Target, a permease from Streptomycetaceae: MEDPGPRAVYLLFSEPTRPFGDDPTLDFLVKARGQWVAIETLVRTWDGDGLDTFLSSLAEDFRGWEGSRAWRSLERDLTLSAEHRPGGYVQVTWGIHDRPPSEEWHFETTTVHAAGEEMRNLAAEFRTFLTSTVE

Starting binder, a 115-residue nanobody (VHH): QVQLVESGGALVQPGGSLRLSCAASGFAVKDYISRWYRQAPGKEREWVAGMPPDPSRASYEDSVKGRFTISRDDARNTVYLQMNSLKPEDTAVYYCNVDMGDQYWGQGTQVTVSS

The two are predicted to dock like this:
Amino acid sequence: MEDPGPRAVYLLFSEPTRPFGDDPTLDFLVKARGQWVAIETLVRTWDGDGLDTFLSSLAEDFRGWEGSRAWRSLERDLTLSAEHRPGGYVQVTWGIHDRPPSEEWHFETTTVHAAGEEMRNLAAEFRTFLTSTVE
Amino acid sequence: QVQLVESGGALVQPGGSLRLSCAASGFAVKDYISRWYRQAPGKEREWVAGMPPDPSRASYEDSVKGRFTISRDDARNTVYLQMNSLKPEDTAVYYCNVDMGDQYWGQGTQVTVSS
């Protein structure tokens, strides 16, 4: 996720790992950073939970869709909600959640992307990220 | 509080079958990743099978594919490992693991495949 500016809240995705070797479990870190925000959590997925294909599907539907489309990680540590807006933009709301069973807090931030190329670039970045595990 | 108890390990002849059980208490196992590991004497613990909440996405180590099946009974809060066509190299202590952020392990059950 690219930094939109020094006063914005930005998301950093890093350290994709397979902590159990042969097992499909794929972990990565997500950080939300800004002047007044510092959140870091581990996201656990089963082979990425199709995050890259979810984003690709949004890019393919550049003409738009009704309502919101949702994705979540296996344990709900990370959620996405996407809406197509007039003027050819996709609004993506990223949720970072306290892991079950406690679920005492969550944080949300929103990014806006041009429906075509910017969404395709985002999808491609995540495909690359999810396949670039650190041993 | 959180507890996993394996059972079903036995001495069996090559070609035989066993079903291992992992009874869970203190949480609903269906909401988490369940795994089976095994450890043979003098070897490191190795992953055998795993199952996320969606059981159709279960996955297996190559040497057990087609012979072992992981499954779950939500009403009994129990994870199973059905082991068919057992071989001497399957001899090990088998451990149940559930991933709730922290890792929870049972005490293990011994499977011995010997003529």

The site combines the target's strand residues Thr25, Arg44 and Trp46 with loop residues including Phe20, Asp23, Pro24, Asp49 and Leu74. The binder reaches it through all three CDR loops and framework residue Trp47. Numbering runs sequentially along each chain and follows no antibody scheme. All structures and effects described here are computed, and none has been confirmed by experiment. Each mutant is compared with the parent sequence, meaning the best design up to that point.

A28T/D99V changes the binder's Ala28 in CDR1, which has no steady target contact, and Asp99 in CDR3, which forms a salt bridge with target Arg44 but lies near the like charge of target Glu75. Edited this way, the binder is predicted to bind more strongly, and the mutant becomes the parent sequence. Thr28 makes no steady contact either, while Val99 packs on target Phe20. Binder Arg35 loses its hydrogen bond to target Thr25 but escapes the like charge of Arg44, and binder Trp47 loses its hydrogen bond to target Asp23. Reduced repulsion may help, though neither mutation is tested alone.

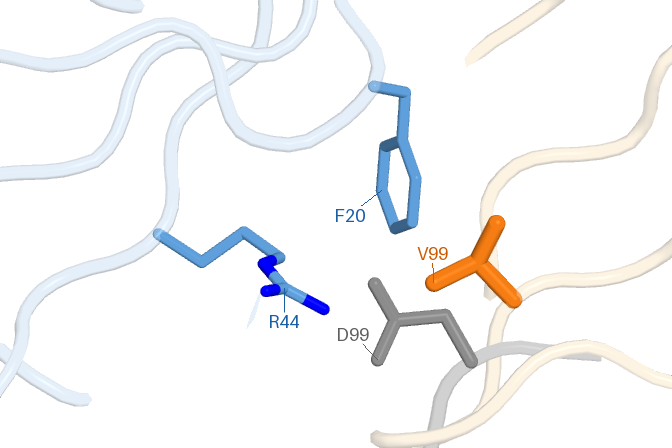
D99V near target Phe20 and Arg44, with the old side chain gray, the new one orange and target residues blue. Dashes in these pictures mark polar contacts in a single prediction; the text counts only contacts that most of the models share.

V99Q/Q103N alters two binder CDR3 residues that both pack on target Phe20. The modelled interface is less stable, and the mutant has no reliable docked position. A polar residue at 99 and a shorter one at 103 may cover the aromatic ring less well.

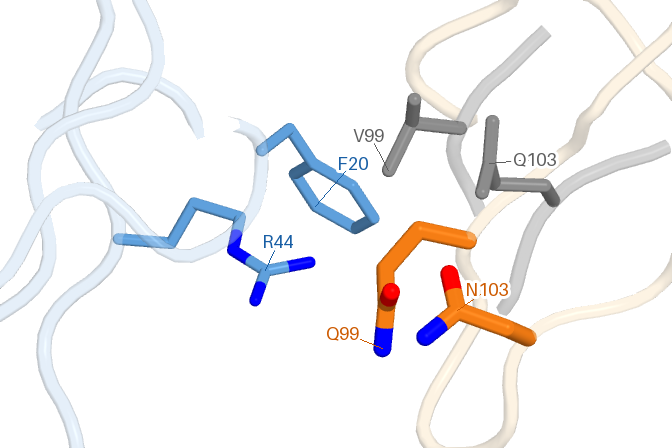
V99Q/Q103N beside target Phe20 and Arg44.

A58T/V99D replaces the binder's Ala58 in CDR2, which has no steady contact, and trades Val99, on target Phe20, for the original aspartate. With these in place, predicted binding is worse and the binder's placement is uncertain. The cost could come from either position, and the contacts do not say which.

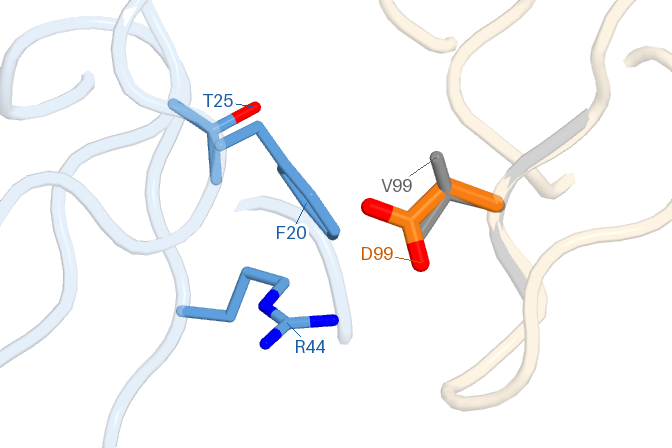
V99D laid onto the parent's pose, with target Phe20, Thr25 and Arg44.

R35T/P52S changes the binder's Arg35 in CDR1, which packs on target Phe20 and pairs with Asp23, and Pro52 in CDR2, which rests on target Trp46. The pair is expected to weaken binding greatly, and no dependable complex emerges. Threonine is short and uncharged, so loss of the salt bridge is a likely contributor.

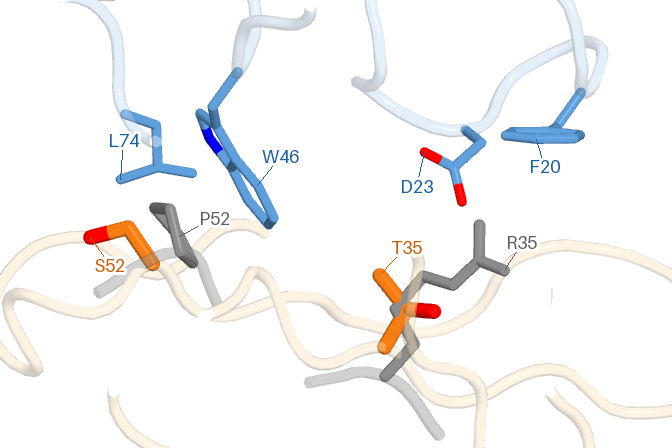
R35T/P52S with target Phe20, Asp23, Trp46 and Leu74.

R57Y replaces a binder CDR2 arginine that packs on target Trp46, makes backbone hydrogen bonds with it, and forms a salt bridge with target Asp49. This mutant is predicted to bind much less strongly, without a well-defined pose. Tyrosine could in principle pack against tryptophan, but it offers Asp49 no positive charge, which may be the decisive loss.

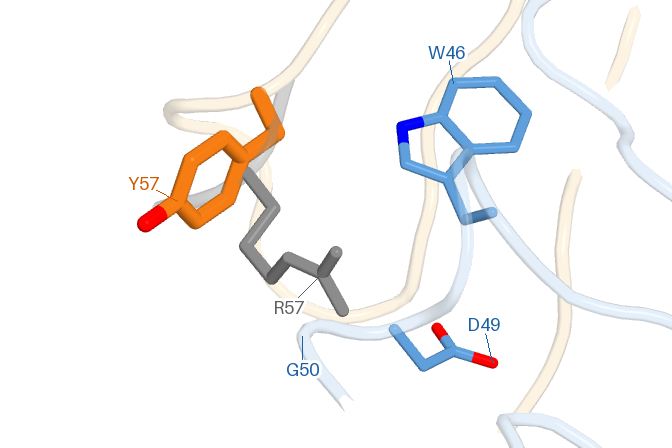
R57Y beside the target's Trp46, Asp49 and Gly50.

I33Q/P52I changes the binder's Ile33 in CDR1, which packs on target Trp46 and Leu74, and Pro52, also on Trp46. The computed interface is far less stable, and the docking is unresolved. Glutamine brings a polar amide to a hydrophobic patch, while isoleucine may crowd position 52.

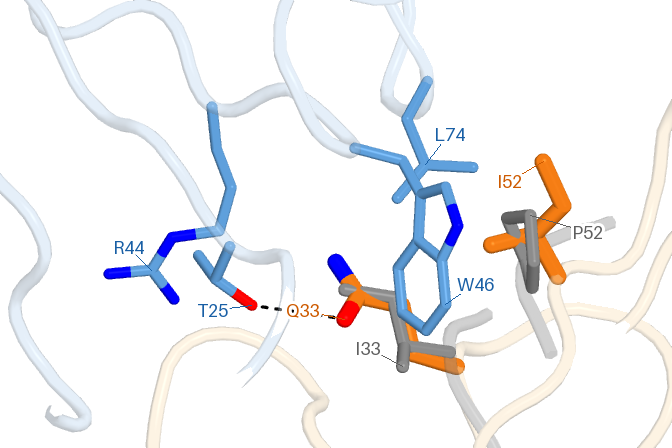
I33Q/P52I with target Thr25, Arg44, Trp46 and Leu74.

R57L/Q103F puts hydrophobic residues in place of binder Arg57, the partner of target Trp46 and Asp49, and binder Gln103, which lies on target Phe20. The binder is then predicted to bind worse, and cannot be placed with confidence. Leucine, like tyrosine, cannot form the Asp49 salt bridge, though Phe103 may share in the effect.

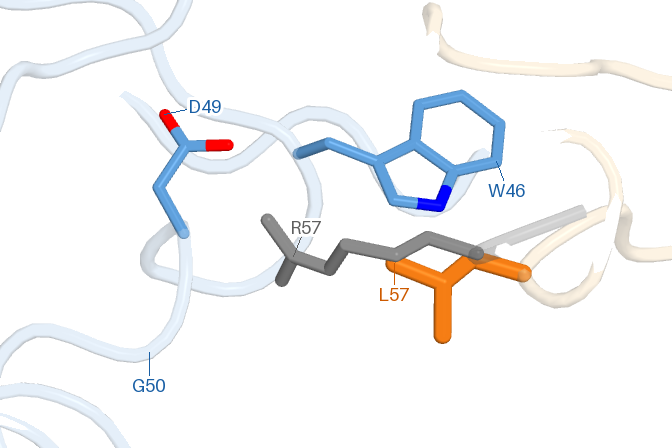
R57L beside the target's Trp46, Asp49 and Gly50.

Q103N shortens the binder side chain on target Phe20 by one methylene and keeps its amide. It is expected to weaken binding sharply, with no trustworthy pose. This suggests that glutamine's reach matters. The same mutation costs less alongside V99Q, a difference the contacts leave unexplained.

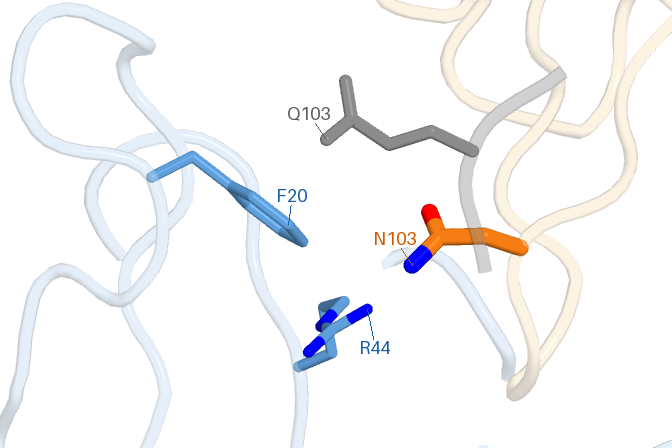
Q103N near target Phe20 and Arg44.

G50Q/Q103K adds a side chain to the binder's Gly50 in CDR2, which grazes target Trp46, and a charge at Gln103, on target Phe20. Predicted binding is much weaker, and the binder finds no settled orientation. There may be no room for glutamine at 50, and lysine may be unwelcome near the target's positive Arg44.

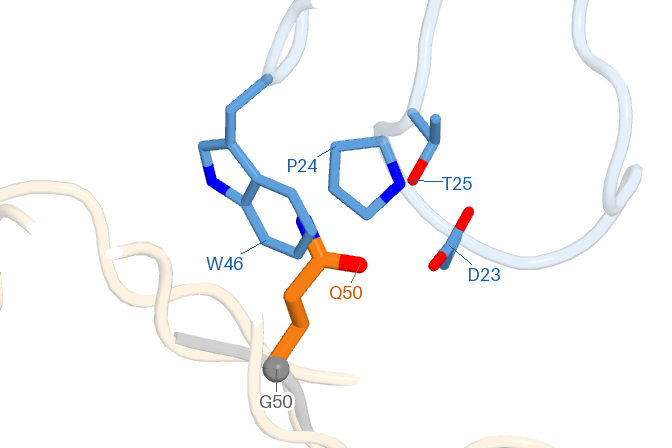
G50Q laid onto the parent's pose, with target Asp23, Pro24, Thr25 and Trp46.

G50L/G101S replaces two binder glycines: Gly50, lightly touching target Trp46, and Gly101 in CDR3, brushing target Arg44 and Arg99. The modelled interface is much less stable and its geometry uncertain. Both a polar and a nonpolar residue now fare badly at 50, which points to lack of space, although each comes with a second mutation.

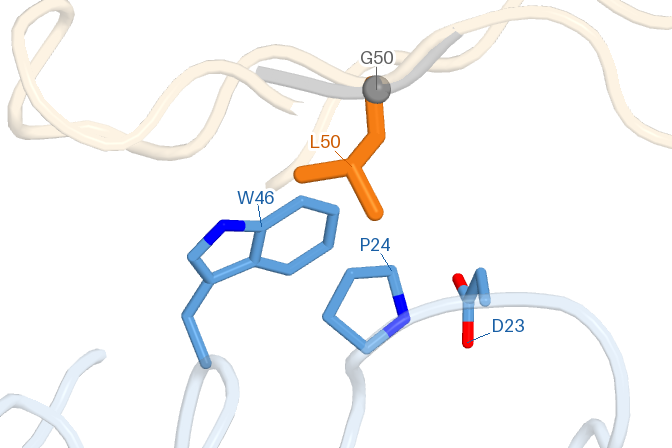
G50L laid onto the parent's pose, with target Asp23, Pro24 and Trp46.

P52F puts an aromatic ring where binder Pro52 packs on target Trp46. With it in place, the binder is predicted to bind far worse and has no credible docked position. Phenylalanine is probably too large to fit against Trp46 and Leu74.

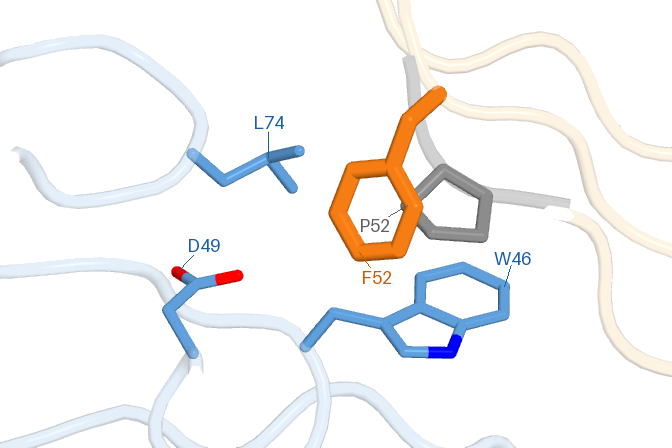
P52F with target Trp46, Asp49 and Leu74.

I33F/R35K enlarges binder Ile33, on target Trp46 and Leu74, and swaps binder Arg35, on target Phe20 and Asp23, for another cation. These mutations are expected to weaken binding greatly, and the pose becomes unreliable. The ring may be too bulky, or lysine may be a poor substitute for arginine's flat, hydrogen-bonding guanidinium group.

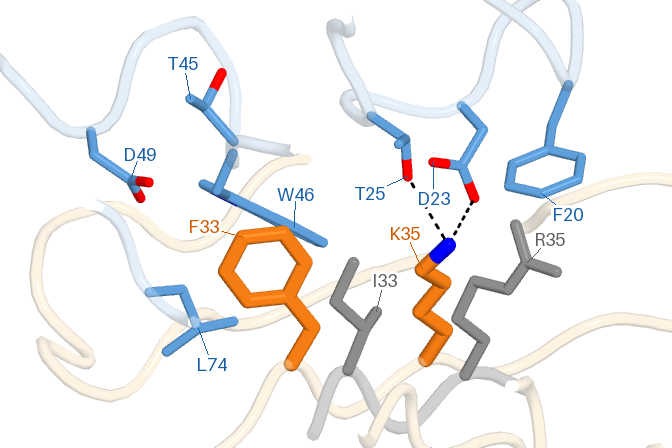
I33F/R35K among target residues including Phe20, Asp23, Trp46 and Leu74.

P52A/G101R trims binder Pro52, on target Trp46, and gives a long side chain to binder Gly101, which just reaches target Arg44 and Arg99. The mutant is predicted to bind less strongly, with no clear docking. A new positive charge near two target arginines is a plausible cause, so this says little about alanine at 52.

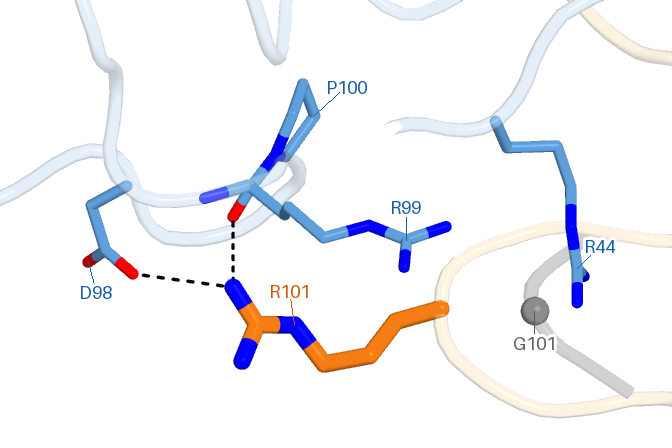
G101R near target Arg44, Asp98, Arg99 and Pro100.

R35A/M51I removes the binder arginine that meets target Phe20 and Asp23, and changes Met51 in CDR2, which has marginal contact with target Trp46. The computed interface is less stable and poorly defined. Loss of the Asp23 salt bridge again seems likely to contribute, though Arg35 is never changed alone.

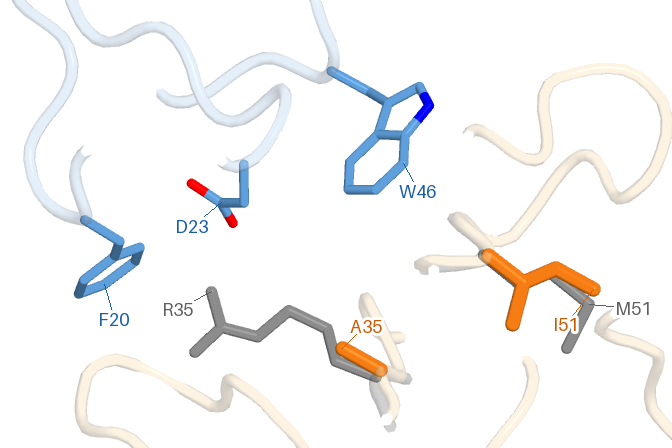
R35A/M51I with target Phe20, Asp23 and Trp46.

I33W places the largest side chain where binder Ile33 packs on target Trp46 and Leu74. Predicted binding is far worse, and no convincing complex forms. Taken with the glutamine and phenylalanine mutants, this suggests a snug hydrophobic spot suited to a compact aliphatic residue.

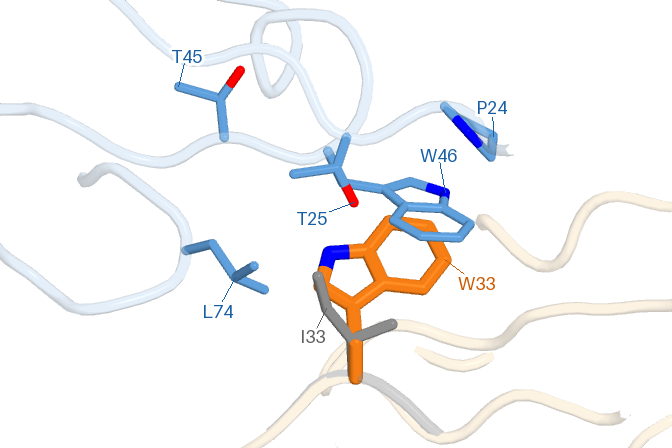
I33W laid onto the parent's pose, with target Pro24, Thr25, Thr45, Trp46 and Leu74.

P52G removes the binder's proline ring from against target Trp46. It is expected to improve binding, and the mutant becomes the parent sequence. Gly52 only skims Trp46 and Leu74, but its neighbours shift. Binder Ile33 gains packing on target Arg44 and Glu75, and binder Asp54 forms a salt bridge with target Arg72. In exchange, binder Pro53 leaves Leu74, and binder Arg57 loses its packing on Trp46 and its hydrogen bond to that residue's backbone. Glycine's small size and flexibility probably let CDR2 settle into a better fit.

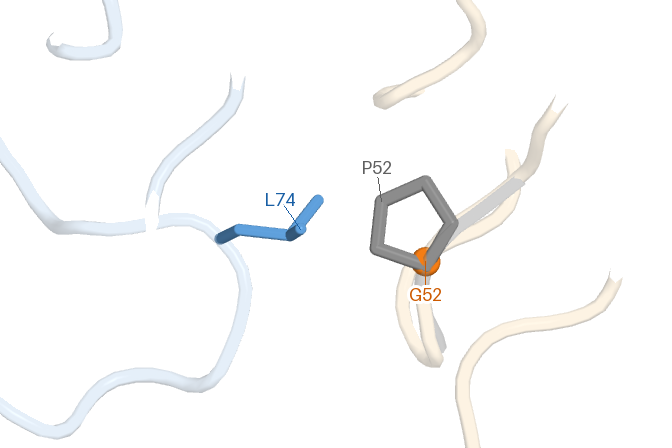
P52G near target Leu74, with the old binder laid onto the new pose.

S59I/V99D changes the binder's Ser59 in CDR2, which in this parent touches target Trp46, and returns Val99, on target Phe20, to aspartate. The binder is predicted to bind much more strongly, and this mutant is the new parent sequence. Ile59 packs on target Pro24 and Trp46, and Asp99 regains its salt bridge with Arg44. Binder Arg35 again hydrogen-bonds to target Thr25, despite nearing Arg44, and framework Tyr37 hydrogen-bonds to target Asp23. Isoleucine plausibly suits the two nonpolar rings better than serine does. The mutations cannot be credited separately, however, and V99D also appears in an earlier mutant that fares worse.

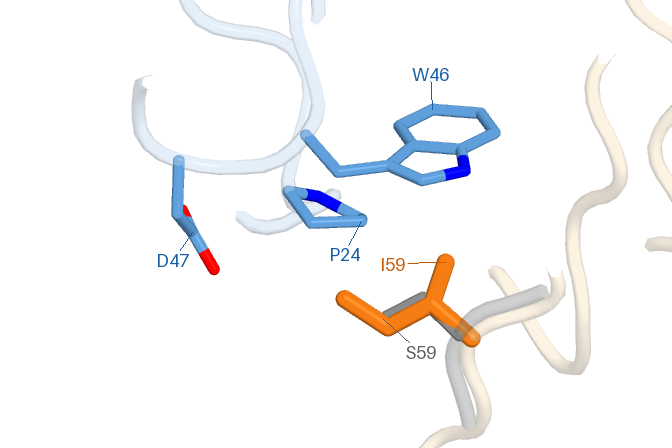
S59I with target Pro24, Trp46 and Asp47.

G52Y puts a large ring at binder Gly52, which lies lightly against target Trp46 and Leu74. The modelled interface is far less stable, and the binder loses its defined pose. As with phenylalanine, the likely cause is too much bulk in a narrow space.

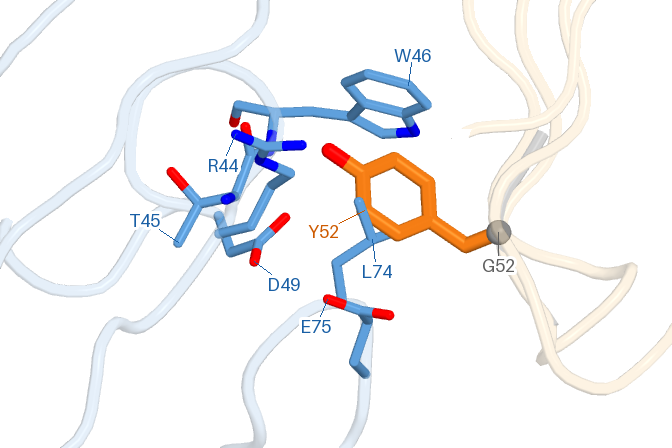
G52Y laid onto the parent's pose, among target residues including Arg44, Trp46, Asp49 and Leu74.

The best design overall carries A28T/P52G/S59I, with Asp99 as at the start. It has a confidently modelled interface and is predicted to bind far better than the starting binder.

Its sequence: QVQLVESGGALVQPGGSLRLSCAASGFTVKDYISRWYRQAPGKEREWVAGMGPDPSRAIYEDSVKGRFTISRDDARNTVYLQMNSLKPEDTAVYYCNVDMGDQYWGQGTQVTVSS

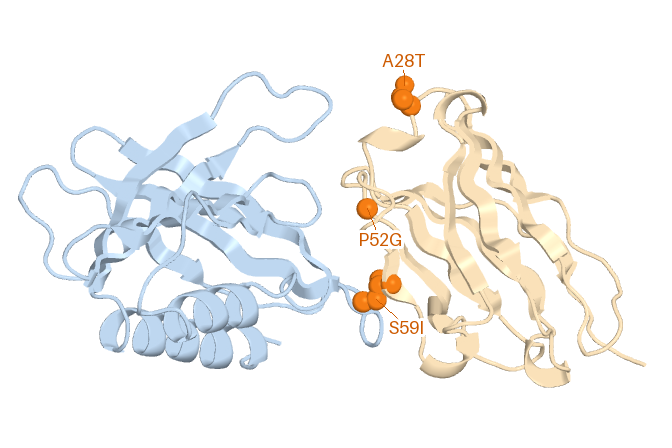
The final complex, with the target pale blue, the binder pale orange and side chains that differ from the start as orange spheres.

The predictions favor a binder that surrounds target Trp46 with compact hydrophobic side chains. Ile33 covers it along with Arg44, Leu74 and Glu75, and Ile59 spans it and Pro24. Glycine is preferred at binder position 52, and probably at 50. Around this core, they favor complementary charges: binder Arg35 with target Asp23, Arg57 with Asp49, Asp54 with Arg72, and Asp99 with Arg44, although the preference at 99 appears to depend on the surrounding sequence. At the edges, binder Gln103 reaches target Phe20, Tyr37 and Trp47 meet Asp23, and Asp31 and Tyr32 pack on the target loop at Pro100 and Pro101.

The predictions argue most directly against aromatic bulk at 33 or 52, replacing Arg57 and shortening Gln103. On evidence from double mutants only, they also discourage replacing Arg35, even with lysine, and adding side chains at 50 or 101.